Scientist: The target is the bacterial sulfur reduction protein DsrE: MSGRMGRQTHFTVGWIIADIESALSRRESSVSPADETLHIDVPVELEEVKVVFSVASLTFEGDMPAVLFHLGIVAADATAWQASSHVVAVFHTNAGHVTLDDQAYNANRHVSTGNPYKPVLADLIAKGVHVELCGATARANGWRNADLIPGTRINRNAMARLTQLVQQGYVKISEA

The starting nanobody, numbered sequentially along its chain, is: EVQLVESGGGLVQAGGSLRLSCVASGITISNKWMAWYRQPPGNERDWVATIWGFWTLYADSVKGRFTVSRDNAKNTLYLQMNSLEPEDTATYYCWDFGENIWGQGTLVTVSS

Modelled complex:
Amino acid sequence: MSGRMGRQTHFTVGWIIADIESALSRRESSVSPADETLHIDVPVELEEVKVVFSVASLTFEGDMPAVLFHLGIVAADATAWQASSHVVAVFHTNAGHVTLDDQAYNANRHVSTGNPYKPVLADLIAKGVHVELCGATARANGWRNADLIPGTRINRNAMARLTQLVQQGYVKISEA
Amino acid sequence: EVQLVESGGGLVQAGGSLRLSCVASGITISNKWMAWYRQPPGNERDWVATIWGFWTLYADSVKGRFTVSRDNAKNTLYLQMNSLEPEDTATYYCWDFGENIWGQGTLVTVSS
């Protein structure tokens, strides 16, 4: 049984109106409570995190791919809740290059940096996220298992894998 | 125009420490994806560290010894390098993922 974490996200700074006076003074303990303005009205704590991300392309907030950030949040929440965690990210269509190891990435993207997503994906894999590449996408691009970031798996194809996981009770999240 | 300028390299004995700086101009680097790479003599450029969002990530060879950070007020990326070993000898580069811009590098030589 996973432990329950407290949800003390409300940081209300009580106004310490020391006051006096006199009415009117410096210590209007109307000190602006920077961190106390956010209150979570709909708290969530899960005992099991069972999600699959369908990643057809990358949507960016500035230079941040939203899906990688969201995968990080999901993994961090699962850890904080001590939840059983079953998180799968299925890269397919226009997002397959994200899973390539450095040499294949350089060839596909015409760069010399290696795959800049590799350290992020390696961290997610180390945190228990299952990173998969659509087999149809791999075949269409001539990519083989050895071309991928270590720990990445190739599935039969994204549509079959997503169907299988949803039928097994996974919540599906589509991020571009 | 975006420019990245590294500094802080030099000669240091094994076990020593250095802090590298990468000053950015033409962009604000807060919340940007920034990285450090290094190129050992006669070898290809290798990834060292990344700072992006809540991630600070390190190559296995430097984990626990190197720390990447940034100072938003100075628009500067740092690499703190502790417990240096001769195999850390390289030219160190900072990289801005979003603009695909590199600095010109700063040489670190670690003597035994």

All structures and binding outcomes here come from computation, not measurement.

In the first trial, what do W33T in the binder's CDR1 and L57I in CDR2 do?

Colleague: They are predicted to bind far worse. Originally, binder W33 lies against target P65, P116 and Y117, with a backbone hydrogen bond to D63, while binder L57 covers target P119, V120 and D123. The variant cannot be placed reliably, so its contacts are unknown.

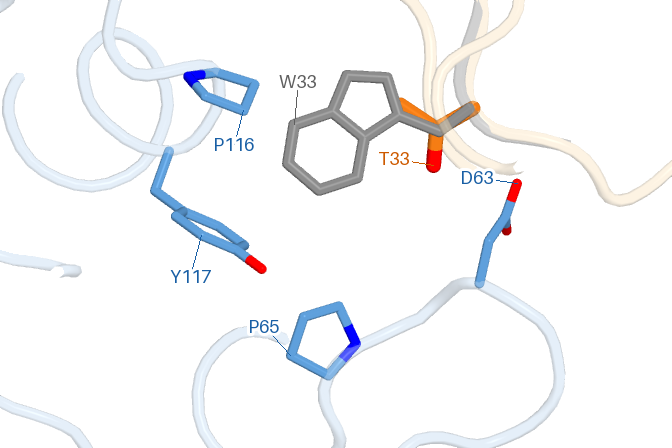
W33T laid onto the earlier pose near D63, P65, P116 and Y117, with the old side chain gray, the new one orange and target residues blue. Here and below, any dashes link polar atoms that lie close in one sampled model; the discussion ignores those that don't recur across predictions.

Scientist: What about W33L with L57M?

Colleague: That pair comes out far behind the starting design in the prediction, again without a trustworthy pose. Leucine is hydrophobic but lacks the broad ring that suits proline surfaces, though either mutation could be responsible.

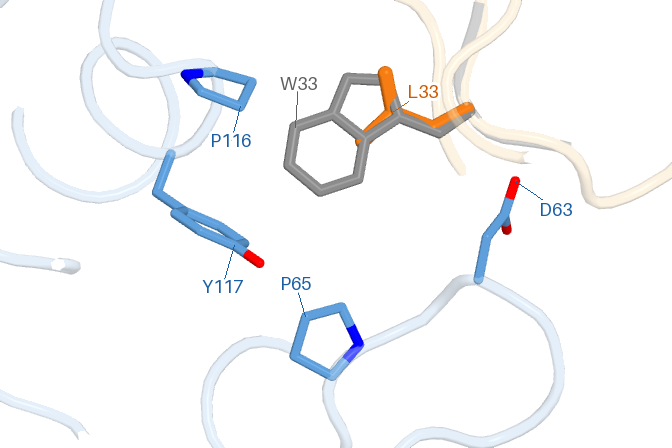
W33L laid onto the earlier pose near target D63, P65, P116 and Y117.

Scientist: And N31D in CDR1 with W95F in CDR3?

Colleague: They are expected to reduce affinity sharply, and the pose is uncertain. Binder N31 only grazes target D63, and aspartate there might be repelled. Binder W95 rests on target T113 and P116, which a smaller ring might cover less well.

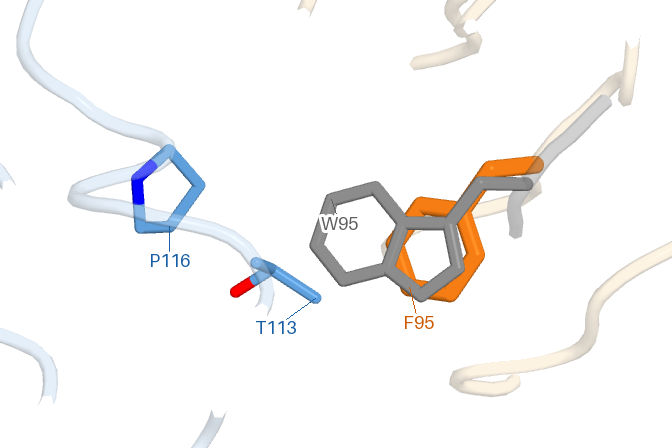
W95F with target T113 and P116.

Scientist: How does W33Y fare with T56E in CDR2?

Colleague: This pair is expected to enhance affinity greatly, giving the best design so far. In a shifted pose, binder Y33 gives up target P65 and Y117, but keeps the backbone bond to D63, still lies against P116 and gains a hydrogen bond to its backbone. Neither residue at binder position 56 touches the target steadily. Tyrosine's combination of ring and hydroxyl is a plausible cause, though it isn't isolated.

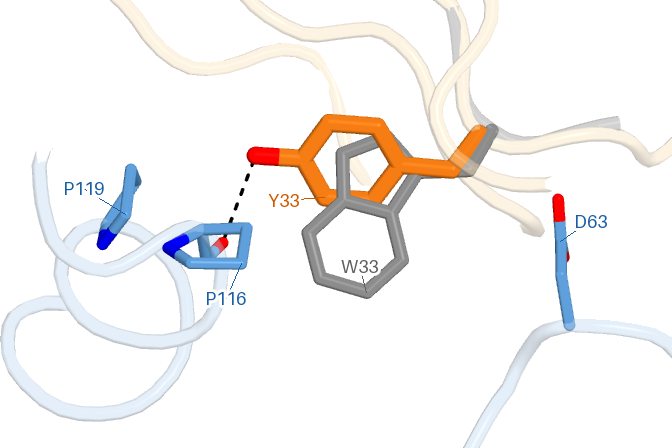
W33Y near target D63, P116 and P119, with the old binder laid onto the new pose.

Scientist: Building on that, what happens with F54E and A59N in CDR2?

Colleague: Binding is predicted to be far worse. Binder F54 sits against target F69 and G72, whereas glutamate merely brushes target D19. The pose moves, and binder W55 loses target L68 and G72. Binder position 59 makes no steady contact either way, so I suspect the charge is unsuited to this nonpolar helix surface.

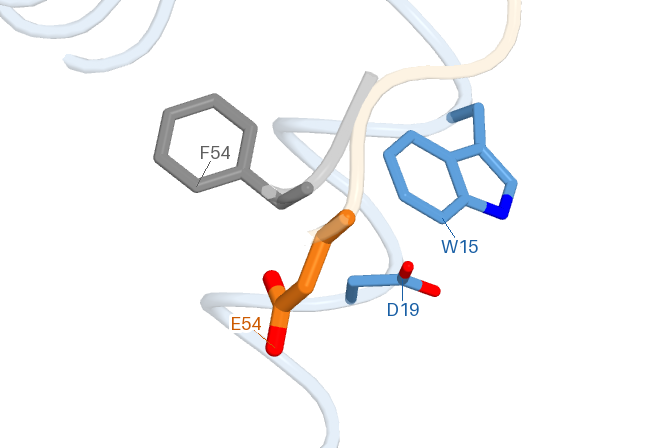
F54E near target W15 and D19, with the old binder laid onto the new pose.

Scientist: What if Y33K comes with F54L?

Colleague: They are expected to hurt badly. No dependable pose emerges, but the binder loses both the ring against target P116 and the ring against F69, and either could matter.

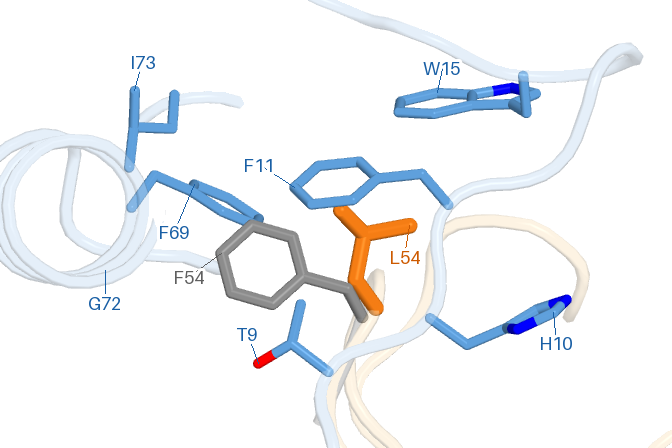
F54L laid onto the earlier pose near target F11, F69 and G72.

Scientist: How about G53S and L57V, both in CDR2?

Colleague: The prediction puts them far behind. Binder S53 only skims target F69, much as glycine does. The shorter V57 keeps target P119 and D123 but misses V120. As the pose shifts, binder Y33 gains contact with target D63, but framework residues Y37 and W102 lose target T113, so the disruption extends beyond the mutated loop.

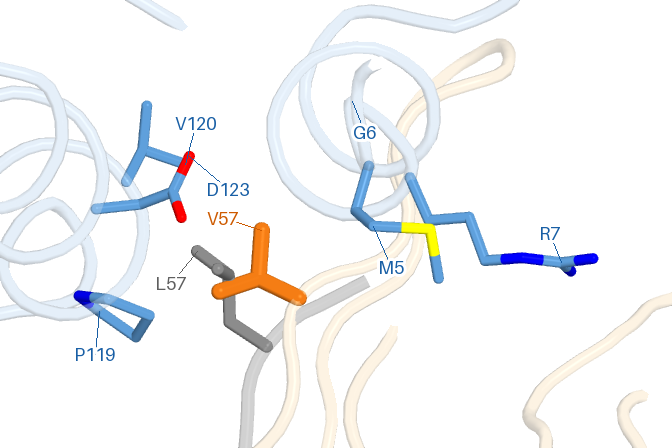
L57V with target P119, V120 and D123.

Scientist: And G53R with Y58M, in the same loop?

Colleague: These are predicted to be helpful, and both join the best design so far. Where glycine hardly reaches the target, binder R53 forms a salt bridge with target E61, hydrogen-bonds to its backbone and leans on M64. Binder M58 loses tyrosine's faint touch on target G3, and the shifted pose takes binder W55 off target L68. A long, positive side chain suits this acidic loop, but the mutations share the credit.

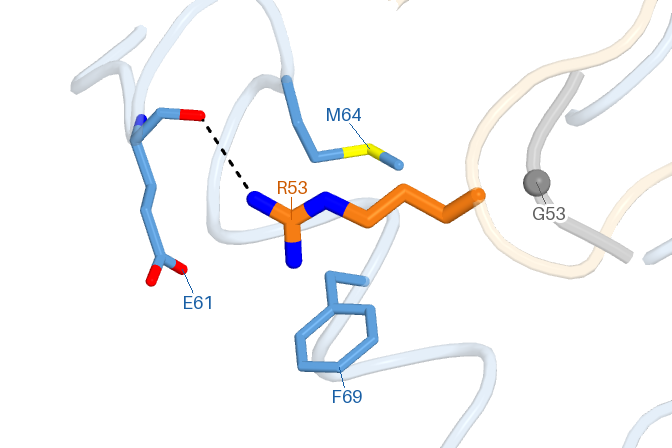
G53R with target E61, M64 and F69.

Scientist: What does F97H in CDR3 do alone?

Colleague: It is predicted to bind better, so it is carried forward too. Binder F97 contacts target P116 and Y117. Histidine keeps P116, leaves Y117, nestles against D63 and M64, and hydrogen-bonds to the D63 backbone. A polar ring probably suits this loop because it can both pack and bond. The pose adjusts: binder K32 settles against target D63, binder Y33 reaches M64, and binder W52 trades D63 and P65 for F69.

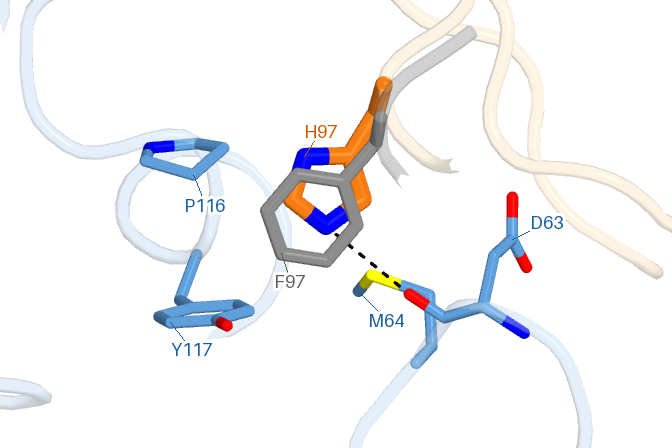
F97H with target D63, M64, P116 and Y117.

Scientist: Then what about Y33N?

Colleague: It is expected to reduce affinity. Binder N33 preserves the hydrogen bonds with target D63 and P116 and the contact with M64, but no longer packs against P116. New contacts in the shifted pose, binder T50 with target P119 and binder H97 with target Y117, don't compensate. That suggests the ring itself matters.

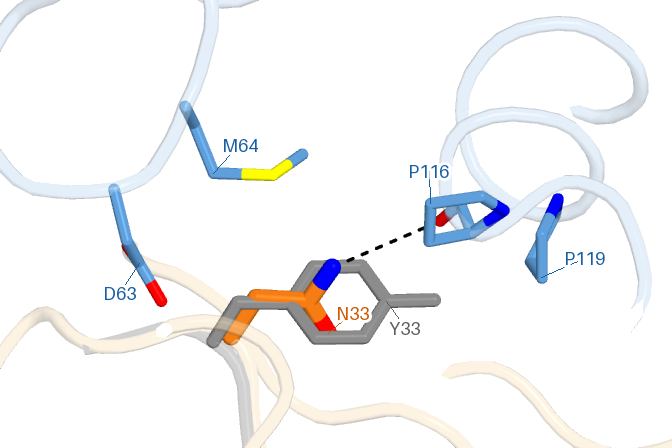
Y33N with target D63, M64, P116 and P119.

Scientist: How do H97D and G98P in CDR3 turn out?

Colleague: They come out far behind in the prediction. The pose shifts, and binder D97 only brushes target D63 and Y117, losing histidine's hydrogen bond and packing. Binder P98 presses on target D63, which glycine just grazes. Aspartate may be repelled by D63, and proline may constrain the loop.

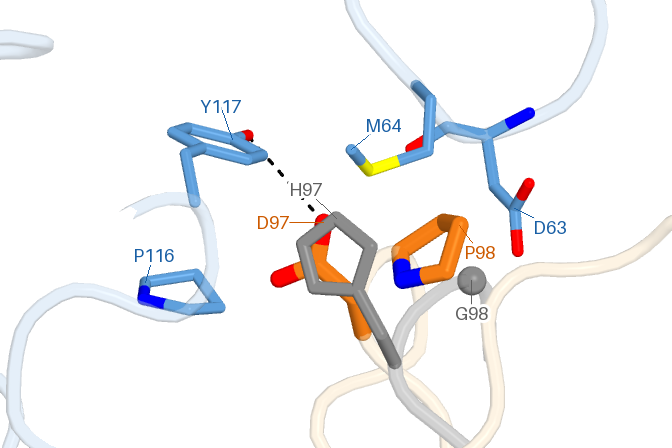
H97D and G98P with target D63, M64, P116 and Y117.

Scientist: And W52F in CDR2?

Colleague: That is predicted to be very harmful. Binder W52 spans target M64, L68, F69 and V120, while phenylalanine retains only M64. The pose moves, and binder K32 stops packing against target D63. Tryptophan's size seems necessary to bridge this hydrophobic patch.

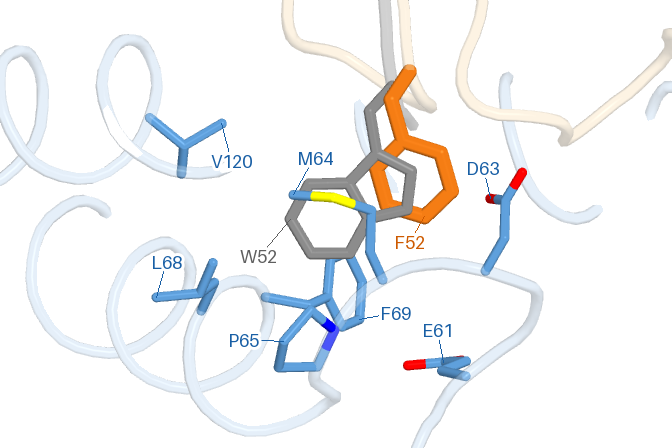
W52F with target M64, L68, F69 and V120.

Scientist: What do Y33K and F54W give?

Colleague: Expected affinity drops steeply, and no credible pose remains. In the best design so far, binder F54 fits against target F11, F69 and G72. Tryptophan might crowd that spot, but removing the binder's Y33 ring could explain the result alone.

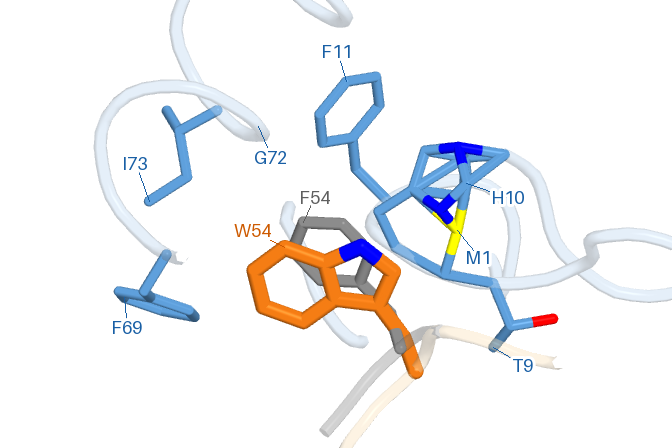
F54W laid onto the earlier pose near target F11, F69 and G72.

Scientist: And Y33I with F54Y?

Colleague: They too are predicted to bind far worse, with the pose unresolved. Isoleucine offers target P116 neither a ring nor a hydroxyl. With that loss alongside, we can't tell whether tyrosine is tolerated at binder position 54.

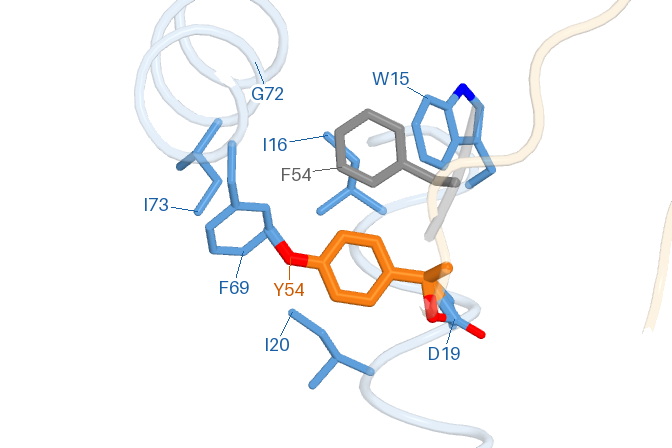
F54Y laid onto the earlier pose near target F69, G72 and I73.

Scientist: What happens when F54L is paired with W55Y?

Colleague: The pair is expected to hurt. Binder L54 holds target F69 but loses F11 and G72. Binder Y55 keeps target V120 and D123 and hydrogen-bonds to the backbone of L68 and G72, yet lacks tryptophan's packing against F69 and G72 and its bond to D123. Binder Y37 also stops packing against target T113. The new bonds apparently don't repay the lost coverage.

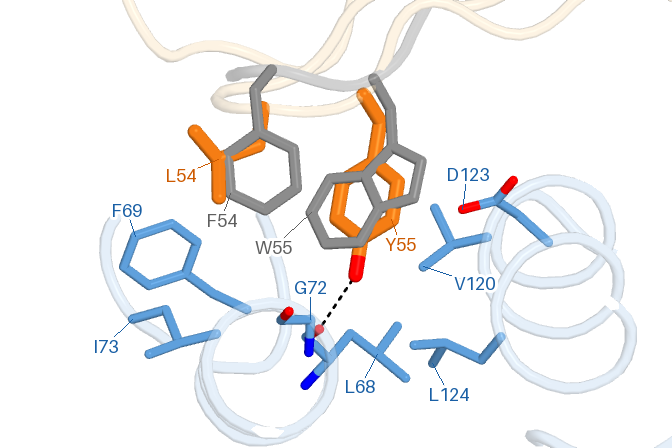
W55Y and F54L with target L68, F69, G72, V120 and D123.

Scientist: How does L57Q do?

Colleague: It is expected to reduce affinity greatly. Binder Q57 keeps target P119 and reaches Q8, but leaves V120 and D123. In the shifted pose, binder F54 also loses target F69. A flexible, polar side chain probably covers this helix face poorly.

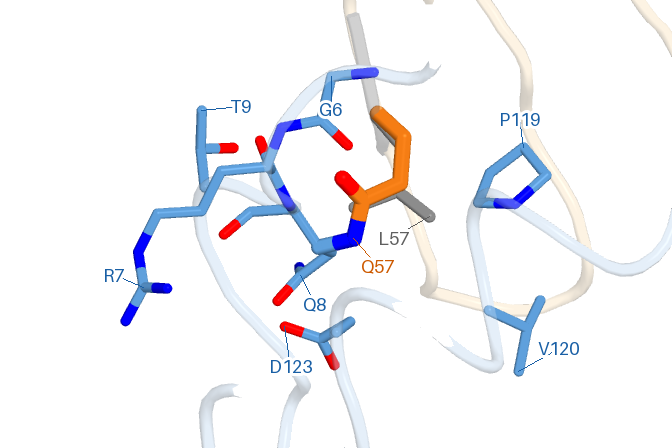
L57Q with target Q8, P119, V120 and D123.

Scientist: And L57Y?

Colleague: It is predicted to be harmless but no better, so leucine stays. Binder Y57 covers target P119, V120 and D123 as leucine does. With the pose shifted, binder H97 gains target Y117, while binder W55 loses V120 and D123, including the hydrogen bond. These changes may roughly balance.

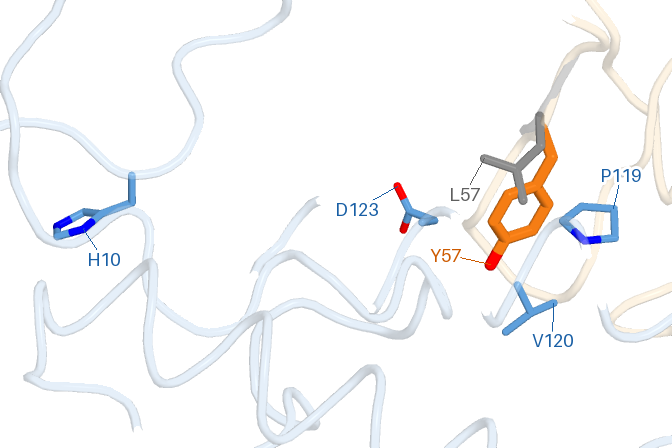
L57Y with target P119, V120 and D123.

Scientist: Which design is best overall?

Colleague: The one carrying W33Y, G53R, T56E, Y58M and F97H, which is predicted to bind far better than the start, with a confidently modelled interface: EVQLVESGGGLVQAGGSLRLSCVASGITISNKYMAWYRQPPGNERDWVATIWRFWELMADSVKGRFTVSRDNAKNTLYLQMNSLEPEDTATYYCWDHGENIWGQGTLVTVSS

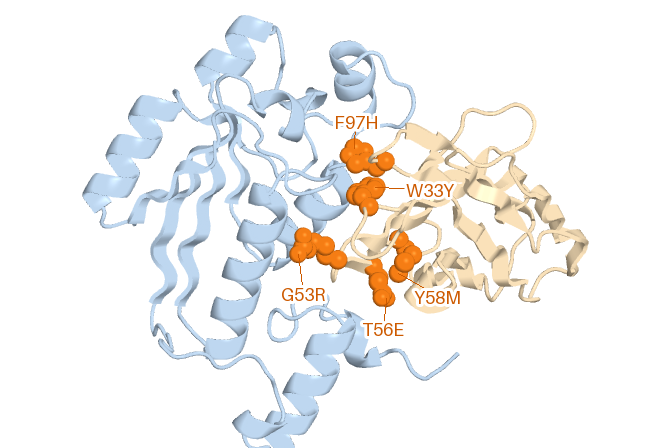
The final complex, with the target pale blue, the binder pale orange and side chains that differ from the start as orange spheres.

Scientist: So what does this target want from a binder?

Colleague: The predictions favor large, mostly nonpolar side chains against its helices. Binder W52, F54 and W55 cover the patch around target F69, and leucine or tyrosine at binder position 57 covers target P119, V120 and D123.

Around target D63, M64 and P116, they favor rings that can also hydrogen-bond, namely binder Y33 and H97, with binder K32 forming a salt bridge to D63. Binder R53 belongs to a favored pair, though it finally rests against target F69 without the E61 salt bridge. Binder Y37, W95 and W102 hold target T113, and binder W47 meets P119, but none is tested alone.

The clearest things to avoid in the binder are shrinking W52, removing the ring at 33 and placing glutamine at 57. New acidic residues at 31, 54 or 97 also look unfavorable, although that evidence comes only from paired mutations.